# Fitting a minibinder to a thioredoxin surface

On this actinomycete thioredoxin, the binder covers a short helix and the loops around it, a patch that mixes a tryptophan, methionines and a proline with acidic side chains. The binder is an 86-residue helical protein. Nothing here has been made or tested; all structures and binding effects are predictions.

Target sequence: MIDPTSDKTEAENTMANTINVSDETFERDVLSSRGTVVVAFWAPWCGPCRMFAPILDETAGDYRDQITVARMNIDENPQSMAKYQVMGVPTTIVFRAGEPVHQFVGAMHKRALVNELGPYLPAATS

Starting binder: SKFMSLKEMKEFVKALGKKGRKILLKFAKEAYENGDPHELVYFILINNPELVKKFTPKDIKKAKKFLMSKEGKKFLKEFIKIIQNQ

In silico complex, binder last:
């Protein structure tokens, strides 16, 4: 039997640093954030996005004191999609102090994702 | 209702340059051949800032539905021809 409490505990821990953002909340949640925000653009029709989501969730949990992962559905948020020229999904943009500082396209395994984020993980580079 | 006129198609294609036309052709063929309009719609919006200001999520859904329709297939066939003739 699958234990709902055990499953929720793992997802809850990973999702503690994962938020959903929209065109309307982007300023508050991303641009005005004091920390590093990793914005993941996705869409319901995107198979690779579904595979990438748990990897992003796990990474958000591993670095919960250093980054926030913000999910943005491009079907529901055309303004941010167009502003940041998101031509495909999944696309990930790292924001720091309200500025986009890094961008990459495509799903990847955990190790590759951590390598992409490494230069922007914690204020070790500040 | 009507997604793009013939004049708008030609102007858009001409403005993209060689690299952009190659990407556009790929996405137009995906929509035409595979019934997969998603990337085409977003590519057009990204390269059409005035259009994206007017587009709601509902308008995106309508555009995708149109491109999957019989009329949309006819439009895509013409669009592909325009792209290939540049």
């Amino acid at each position: 039997m699958i234990d709902p409490t055990s499953d929720k505990t793992e997802a809850e821990n990973t999702m503690a640093n994962t938020i959903n953002v929209s065109d309307e909340t982007f300023e508050r949640d991303v641009l005005s954030s004091r920390g590093t925000v990793v914005v993941a653009f996705w869409a319901p029709w995107c198979g690779p996005c579904r595979m990438f989501a748990p990897i992003l969730d796990e990474t958000a949990g591993d670095y919960r004191d250093q980054i926030t992962v913000a999910r943005m559905n491009i079907d529901e948020n055309p303004q941010s999609m167009a502003k940041y020229q998101v031509m495909g999904v999944p696309t990930t943009i790292v924001f720091r102090a309200g500025e986009p500082v890094h961008q990459f396209v495509g799903a990847m395994h955990k190790r590759a994702l951590v390598n992409e984020l490494g230069p922007y993980l914690p204020a070790a580079t500040s | 209702s009507k997604f793009m006129s013939l004049k708008e198609m030609k102007e858009f294609v001409k403005a993209l340059g060689k690299k952009g036309r190659k990407i556009l052709l790929k996405f137009a063929k995906e929509a035409y051949e595979n019934g997969d309009p998603h990337e085409l719609v977003y590519f057009i919006l990204i390269n059409n800032p005035e259009l994206v200001k007017k587009f709601t999520p509902k308008d995106i859904k309508k555009a995708k539905k149109f491109l999957m329709s019989k009329e949309g297939k006819k439009f895509l066939k013409e669009f592909i021809k325009i792209i290939q003739n540049q």

The binder's third helix lies against target W45, I74, M81, Q85 and M87, while its fourth and fifth meet the stretch from D75 to A82. Each mutant is compared with the parent sequence, the best design up to that point. All mutations are in the binder.

## 1. E39P

Binder E39, in the third helix, has no steady target contact. Is predicted binding better or worse with E39P?

Better, and the proline joins the parent sequence. It makes no steady contact either, so any benefit is probably indirect, perhaps from stiffening the backbone beside binder H38, which touches the target.

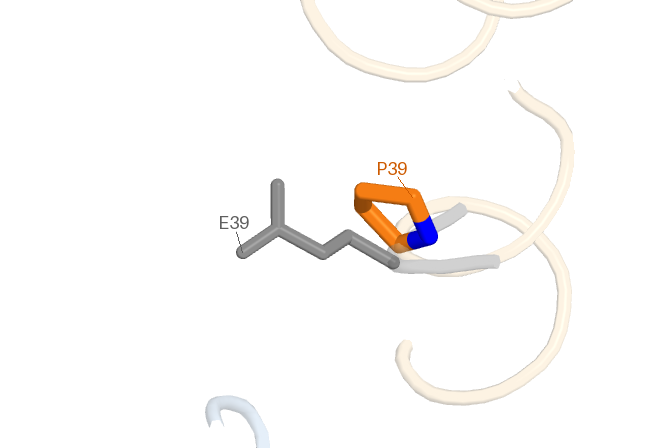
E39P, with no target residue near enough to draw; close-ups show old side chains in gray, new ones in orange and target residues in blue. The close-ups each come from a single predicted structure, whose polar contacts are dashed; the text follows the consensus of the predictions, so the two can differ.

## 2. K53E + K64Q

Binder K53 grazes target Q79, and binder K64 forms a salt bridge with target D75. In what direction, if any, would K53E + K64Q move predicted binding?

Downward, and the mutant has no reliable bound pose. Losing positive charge near an acidic patch is a plausible cause, though this pair cannot apportion the blame.

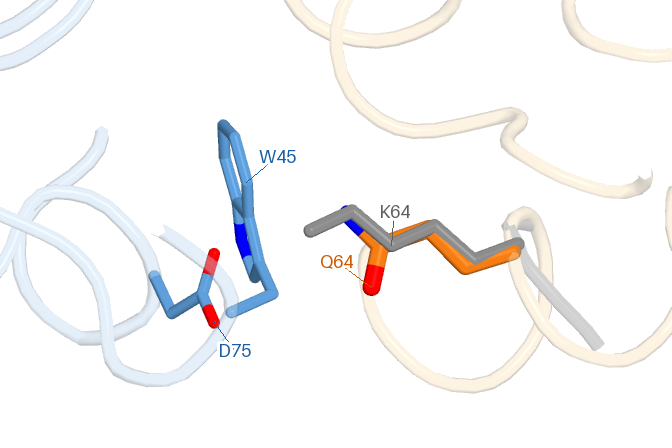
K64Q with target W45 and D75.

## 3. I23K + G35D + M68L

Binder I23 and M68 sit in helices and G35 in a loop, none in steady contact with the target. Keep or toss I23K + G35D + M68L?

Keep; predicted binding improves. The new residues make no steady contacts, but binder Y42 gains a hydrogen bond to target W45. The helices may settle a little differently, though no single mutation can take the credit.

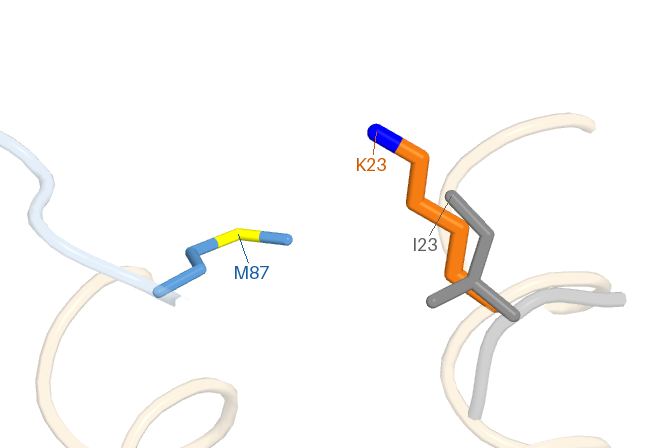
I23K with target M87.

## 4. K53Q + F55Y + P57K

Binder K53 brushes target Q79, and binder F55 brushes P78 and Q79. Binder P57, in the fifth helix, rests against target E76 and P78. Does K53Q + F55Y + P57K make a better, worse or equivalent binder?

A much worse one, by prediction, and its placement becomes uncertain. P57 has the most substantial contact to lose, making it a suspect.

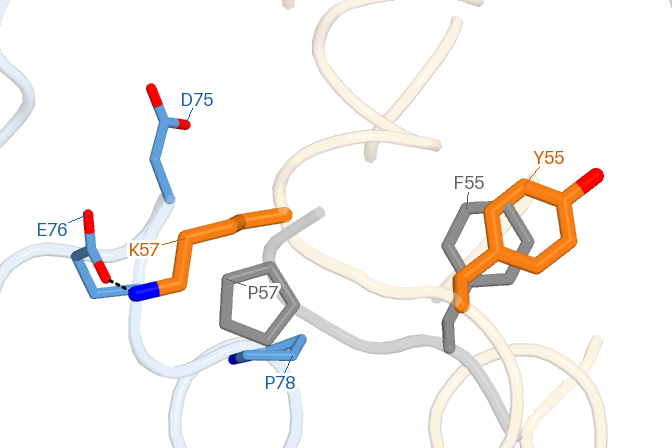
P57K and F55Y with target D75, E76 and P78.

## 5. F55L + P57N

Binder F55 lies in a loop, skimming target P78 and Q79, while binder P57 presses on E76 and P78. If the parent sequence acquires F55L + P57N, which way does binding move?

Sharply downward, the prediction says. Binder N57 keeps the proline's contacts and adds a hydrogen bond to the backbone of target E76, and binder V52 now packs against Q79. But L55 has no steady contact, and binder Y42 loses its hydrogen bond to target W45. Local gains may come at the expense of the overall fit.

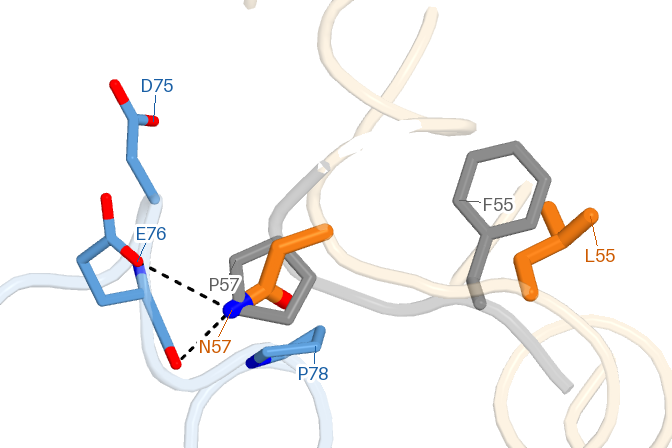
P57N and F55L with target D75, E76 and P78.

## 6. L45E + V52K + K53Q

Binder L45 leans on target M81. Binder V52 covers target P78 and A82, with a backbone hydrogen bond to Q79, which binder K53 grazes. Is predicted binding better after L45E + V52K + K53Q, or not?

No, it is far worse, with no dependable pose. Pressing charged groups against the target helix's nonpolar face probably costs them their contact with water and returns little.

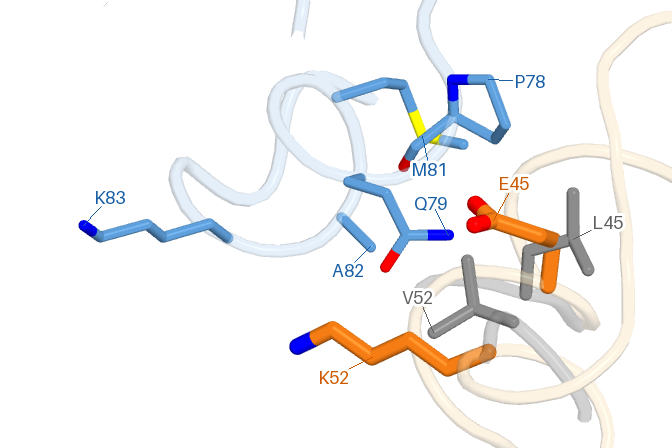
V52K and L45E, overlaid on the earlier design's pose, with target P78, Q79, M81, A82 and K83.

## 7. H38N + F43L + K53Q

Binder H38 lies against target W45, binder F43 against M87, and binder K53 just reaches Q79. Is predicted binding worse or better with H38N + F43L + K53Q?

Much worse, and the docking is unresolved. Two aromatic rings go at once, which plausibly leaves the tryptophan and methionine poorly covered.

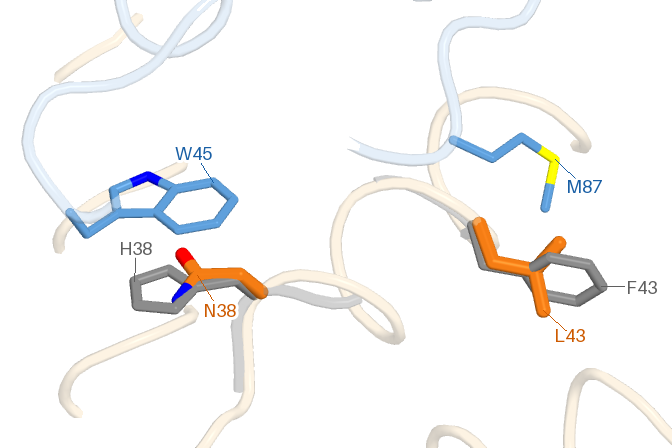
H38N and F43L with target W45 and M87.

## 8. H38K + Y42A + I46V

These positions run along the binder's third helix. H38 touches target W45; Y42 hydrogen-bonds to W45 and D75 and packs against W45, I74 and M81; I46 meets M81, Q85 and M87. Where, if anywhere, would H38K + Y42A + I46V move predicted binding?

Far downward, with no credible pose left. Together they probably hollow out the middle of the interface.

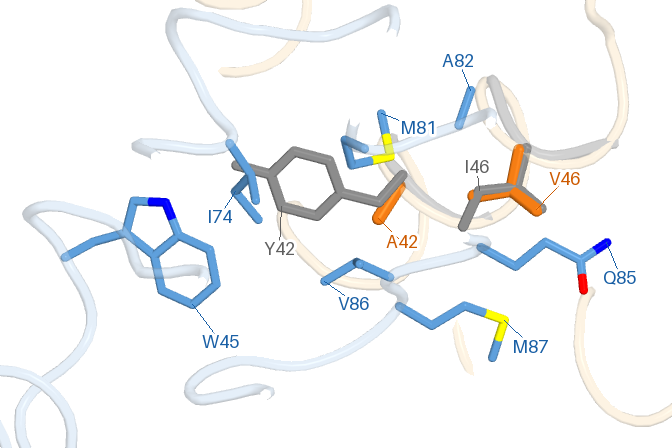
I46V and Y42A, superimposed on the earlier design's pose, with target W45, I74, M81, A82, Q85, V86 and M87.

## 9. F27Y

In the current parent sequence, F27 reaches from the second helix to target M87. Keep or toss F27Y?

Keep; modelled binding improves. Tyrosine preserves the ring against M87, a pairing that generally suits methionine. Its hydroxyl makes no new hydrogen bond to the target, so the contacts leave the gain unexplained.

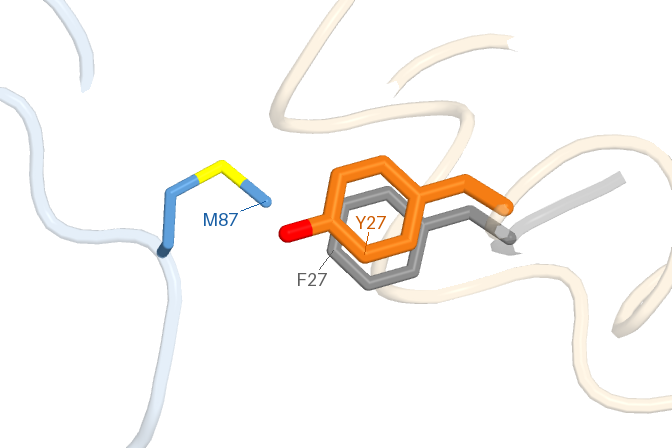
F27Y with target M87.

## 10. Y42I

Binder Y42 packs against target W45, I74 and M81, with hydrogen bonds to W45 and D75. Does Y42I give a better, worse or equivalent binder?

A far worse one in the prediction, without a settled pose. Isoleucine is hydrophobic but shorter, and has no hydroxyl. This site seems to need tyrosine's reach, its hydrogen bonding, or both.

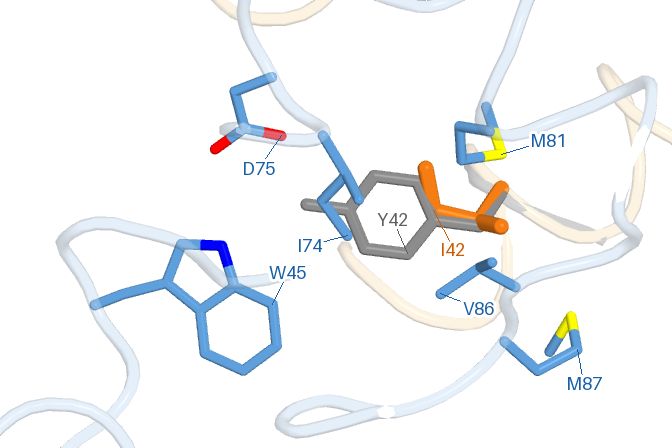
Y42I, laid over the earlier design's pose, with target W45, I74, D75, M81, V86 and M87.

## 11. S5N + F75Y

Binder S5, in a loop, and binder F75, in the sixth helix, have no steady target contacts. If the parent sequence takes on S5N + F75Y, which way does binding go?

Upward, by prediction, and both are carried forward. Neither new residue holds a contact with the target, so the interface offers no explanation.

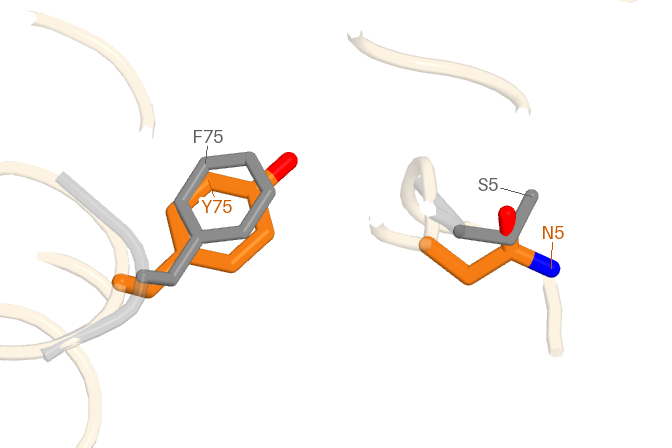
S5N and F75Y, with no target residue close enough to show.

## 12. I46M

Binder I46 now nestles among target M81, A82, Q85 and M87. Is predicted binding better after I46M, or not?

No, it is much worse, and the pose is uncertain. Methionine is nonpolar too, but longer, unbranched and more flexible, which suggests that shape matters here.

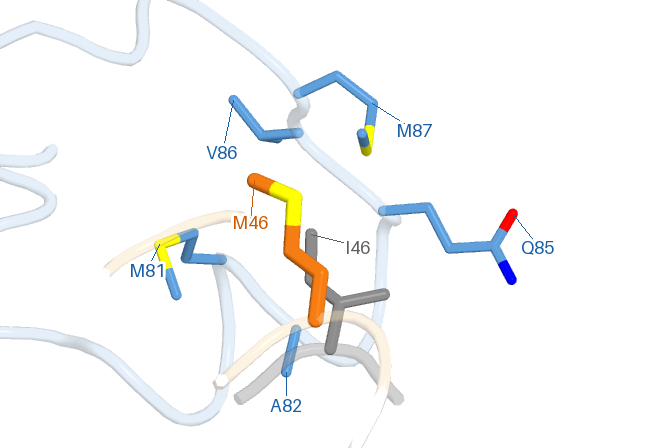
I46M with target M81, A82, Q85, V86 and M87.

## 13. K53E

Binder K53, in the fourth helix, only brushes target Q79. Is predicted binding better or worse with K53E alone?

Worse, although the glutamate still brushes Q79. With the contact unchanged, charge is a likely cause, given target D75 and E76 in the same patch. This mutation may therefore account for part of the second mutant's decline.

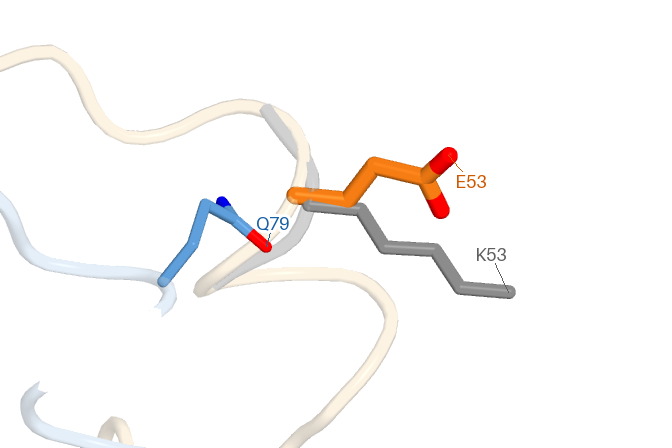
K53E with target Q79.

## 14. H38Y

Binder H38 rests on target W45. In what direction, if any, would H38Y move predicted binding?

Steeply downward, with no trustworthy pose. An aromatic ring alone is apparently not enough. Since the mutants carrying asparagine or lysine here also fare badly, histidine's compact ring may be the particular fit.

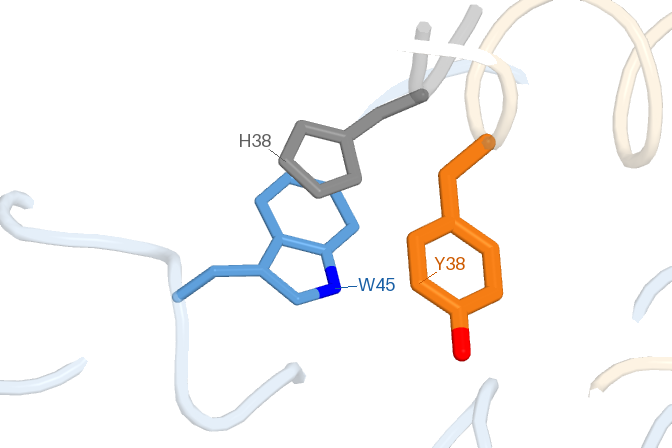
H38Y with target W45.

## 15. P57D

Binder P57 sits against target E76 and P78. Keep or toss P57D?

Toss; predicted binding falls heavily and the placement is unclear. Aspartate may repel target E76, but the lysine and asparagine mutants also do poorly, albeit alongside other mutations. The likelier common thread is loss of proline's rigid, nonpolar ring.

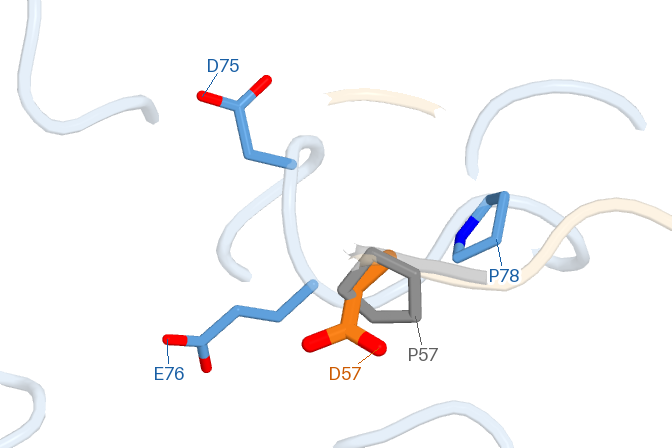
P57D with target D75, E76 and P78.

## 16. I46H

Binder I46 fills the space by target M81, A82, Q85 and M87. Does I46H make a better, worse or equivalent binder?

A much worse one, as modelled, with no convincing pose. A flat, polar ring probably matches this methionine-flanked spot in neither shape nor chemistry.

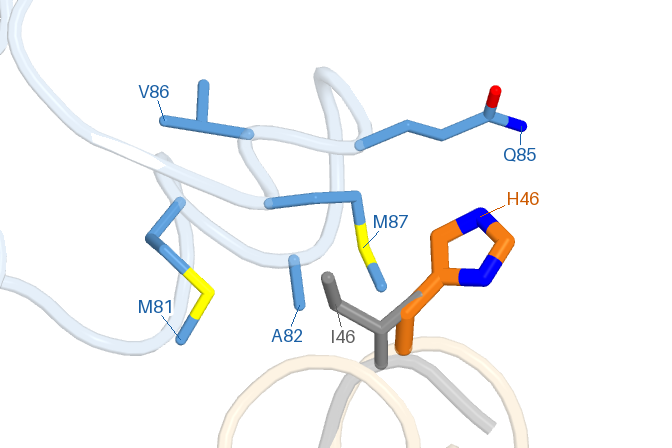
I46H with target M81, A82, Q85, V86 and M87.

## 17. I46V

Binder I46 contacts target M81, A82, Q85 and M87, and valine is one carbon smaller. If the parent sequence acquires I46V alone, which way does binding move?

Downward in the prediction, though less than with methionine or histidine. Valine keeps target Q85 and M87 but loses M81 and A82, and binder Y27 comes away from M87. Its branching seems to suit the site, but it underfills the space.

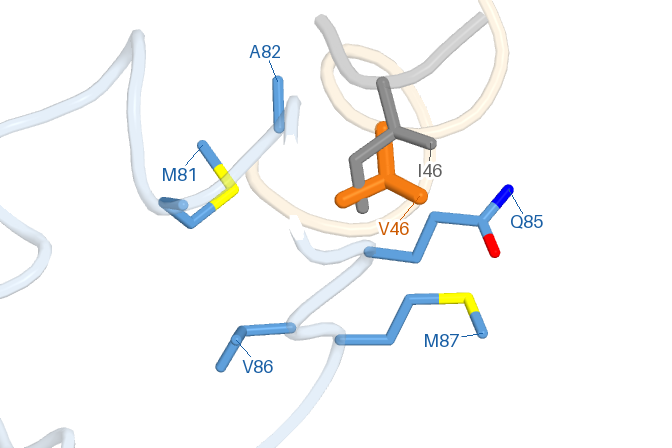
I46V with target M81, A82, Q85, V86 and M87.

## What this target wants

The best design is mutant 11, carrying S5N + I23K + F27Y + G35D + E39P + M68L + F75Y. It is predicted to bind far better than the start, with a confidently modelled interface.

Final binder: SKFMNLKEMKEFVKALGKKGRKKLLKYAKEAYENDDPHPLVYFILINNPELVKKFTPKDIKKAKKFLLSKEGKKYLKEFIKIIQNQ

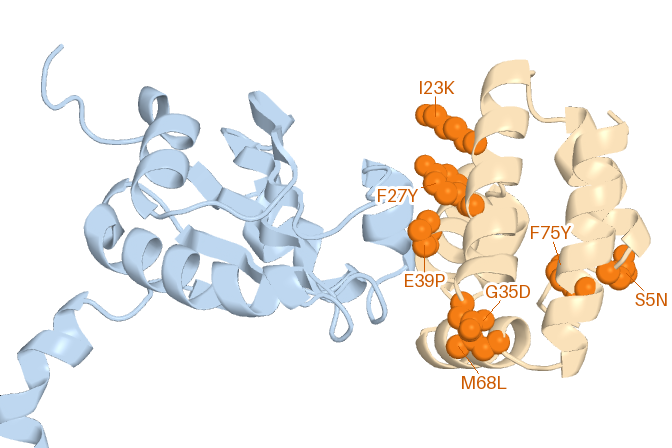
The final complex, with the target in pale blue, the binder in pale orange and side chains that differ from the start as orange spheres.

The predictions favor keeping the binder's central contacts: tyrosine at 42 for target W45, I74, D75 and M81, isoleucine at 46 between the target's methionines, histidine at 38 against W45, and proline at 57 against E76 and P78. Tyrosine at 27 is preferred to phenylalanine beside target M87.

They also favor keeping binder F43, L45 and V52 nonpolar and K64 paired with target D75, though these are changed only in combinations. Binder I60, against target D75 and P78, is never varied.

The modelled gains come from F27Y and from positions without steady target contacts. What the predictions advise against is acid at binder position 53 or 57, charge against the target's nonpolar helix face, and reshaping the central side chains, even by one carbon.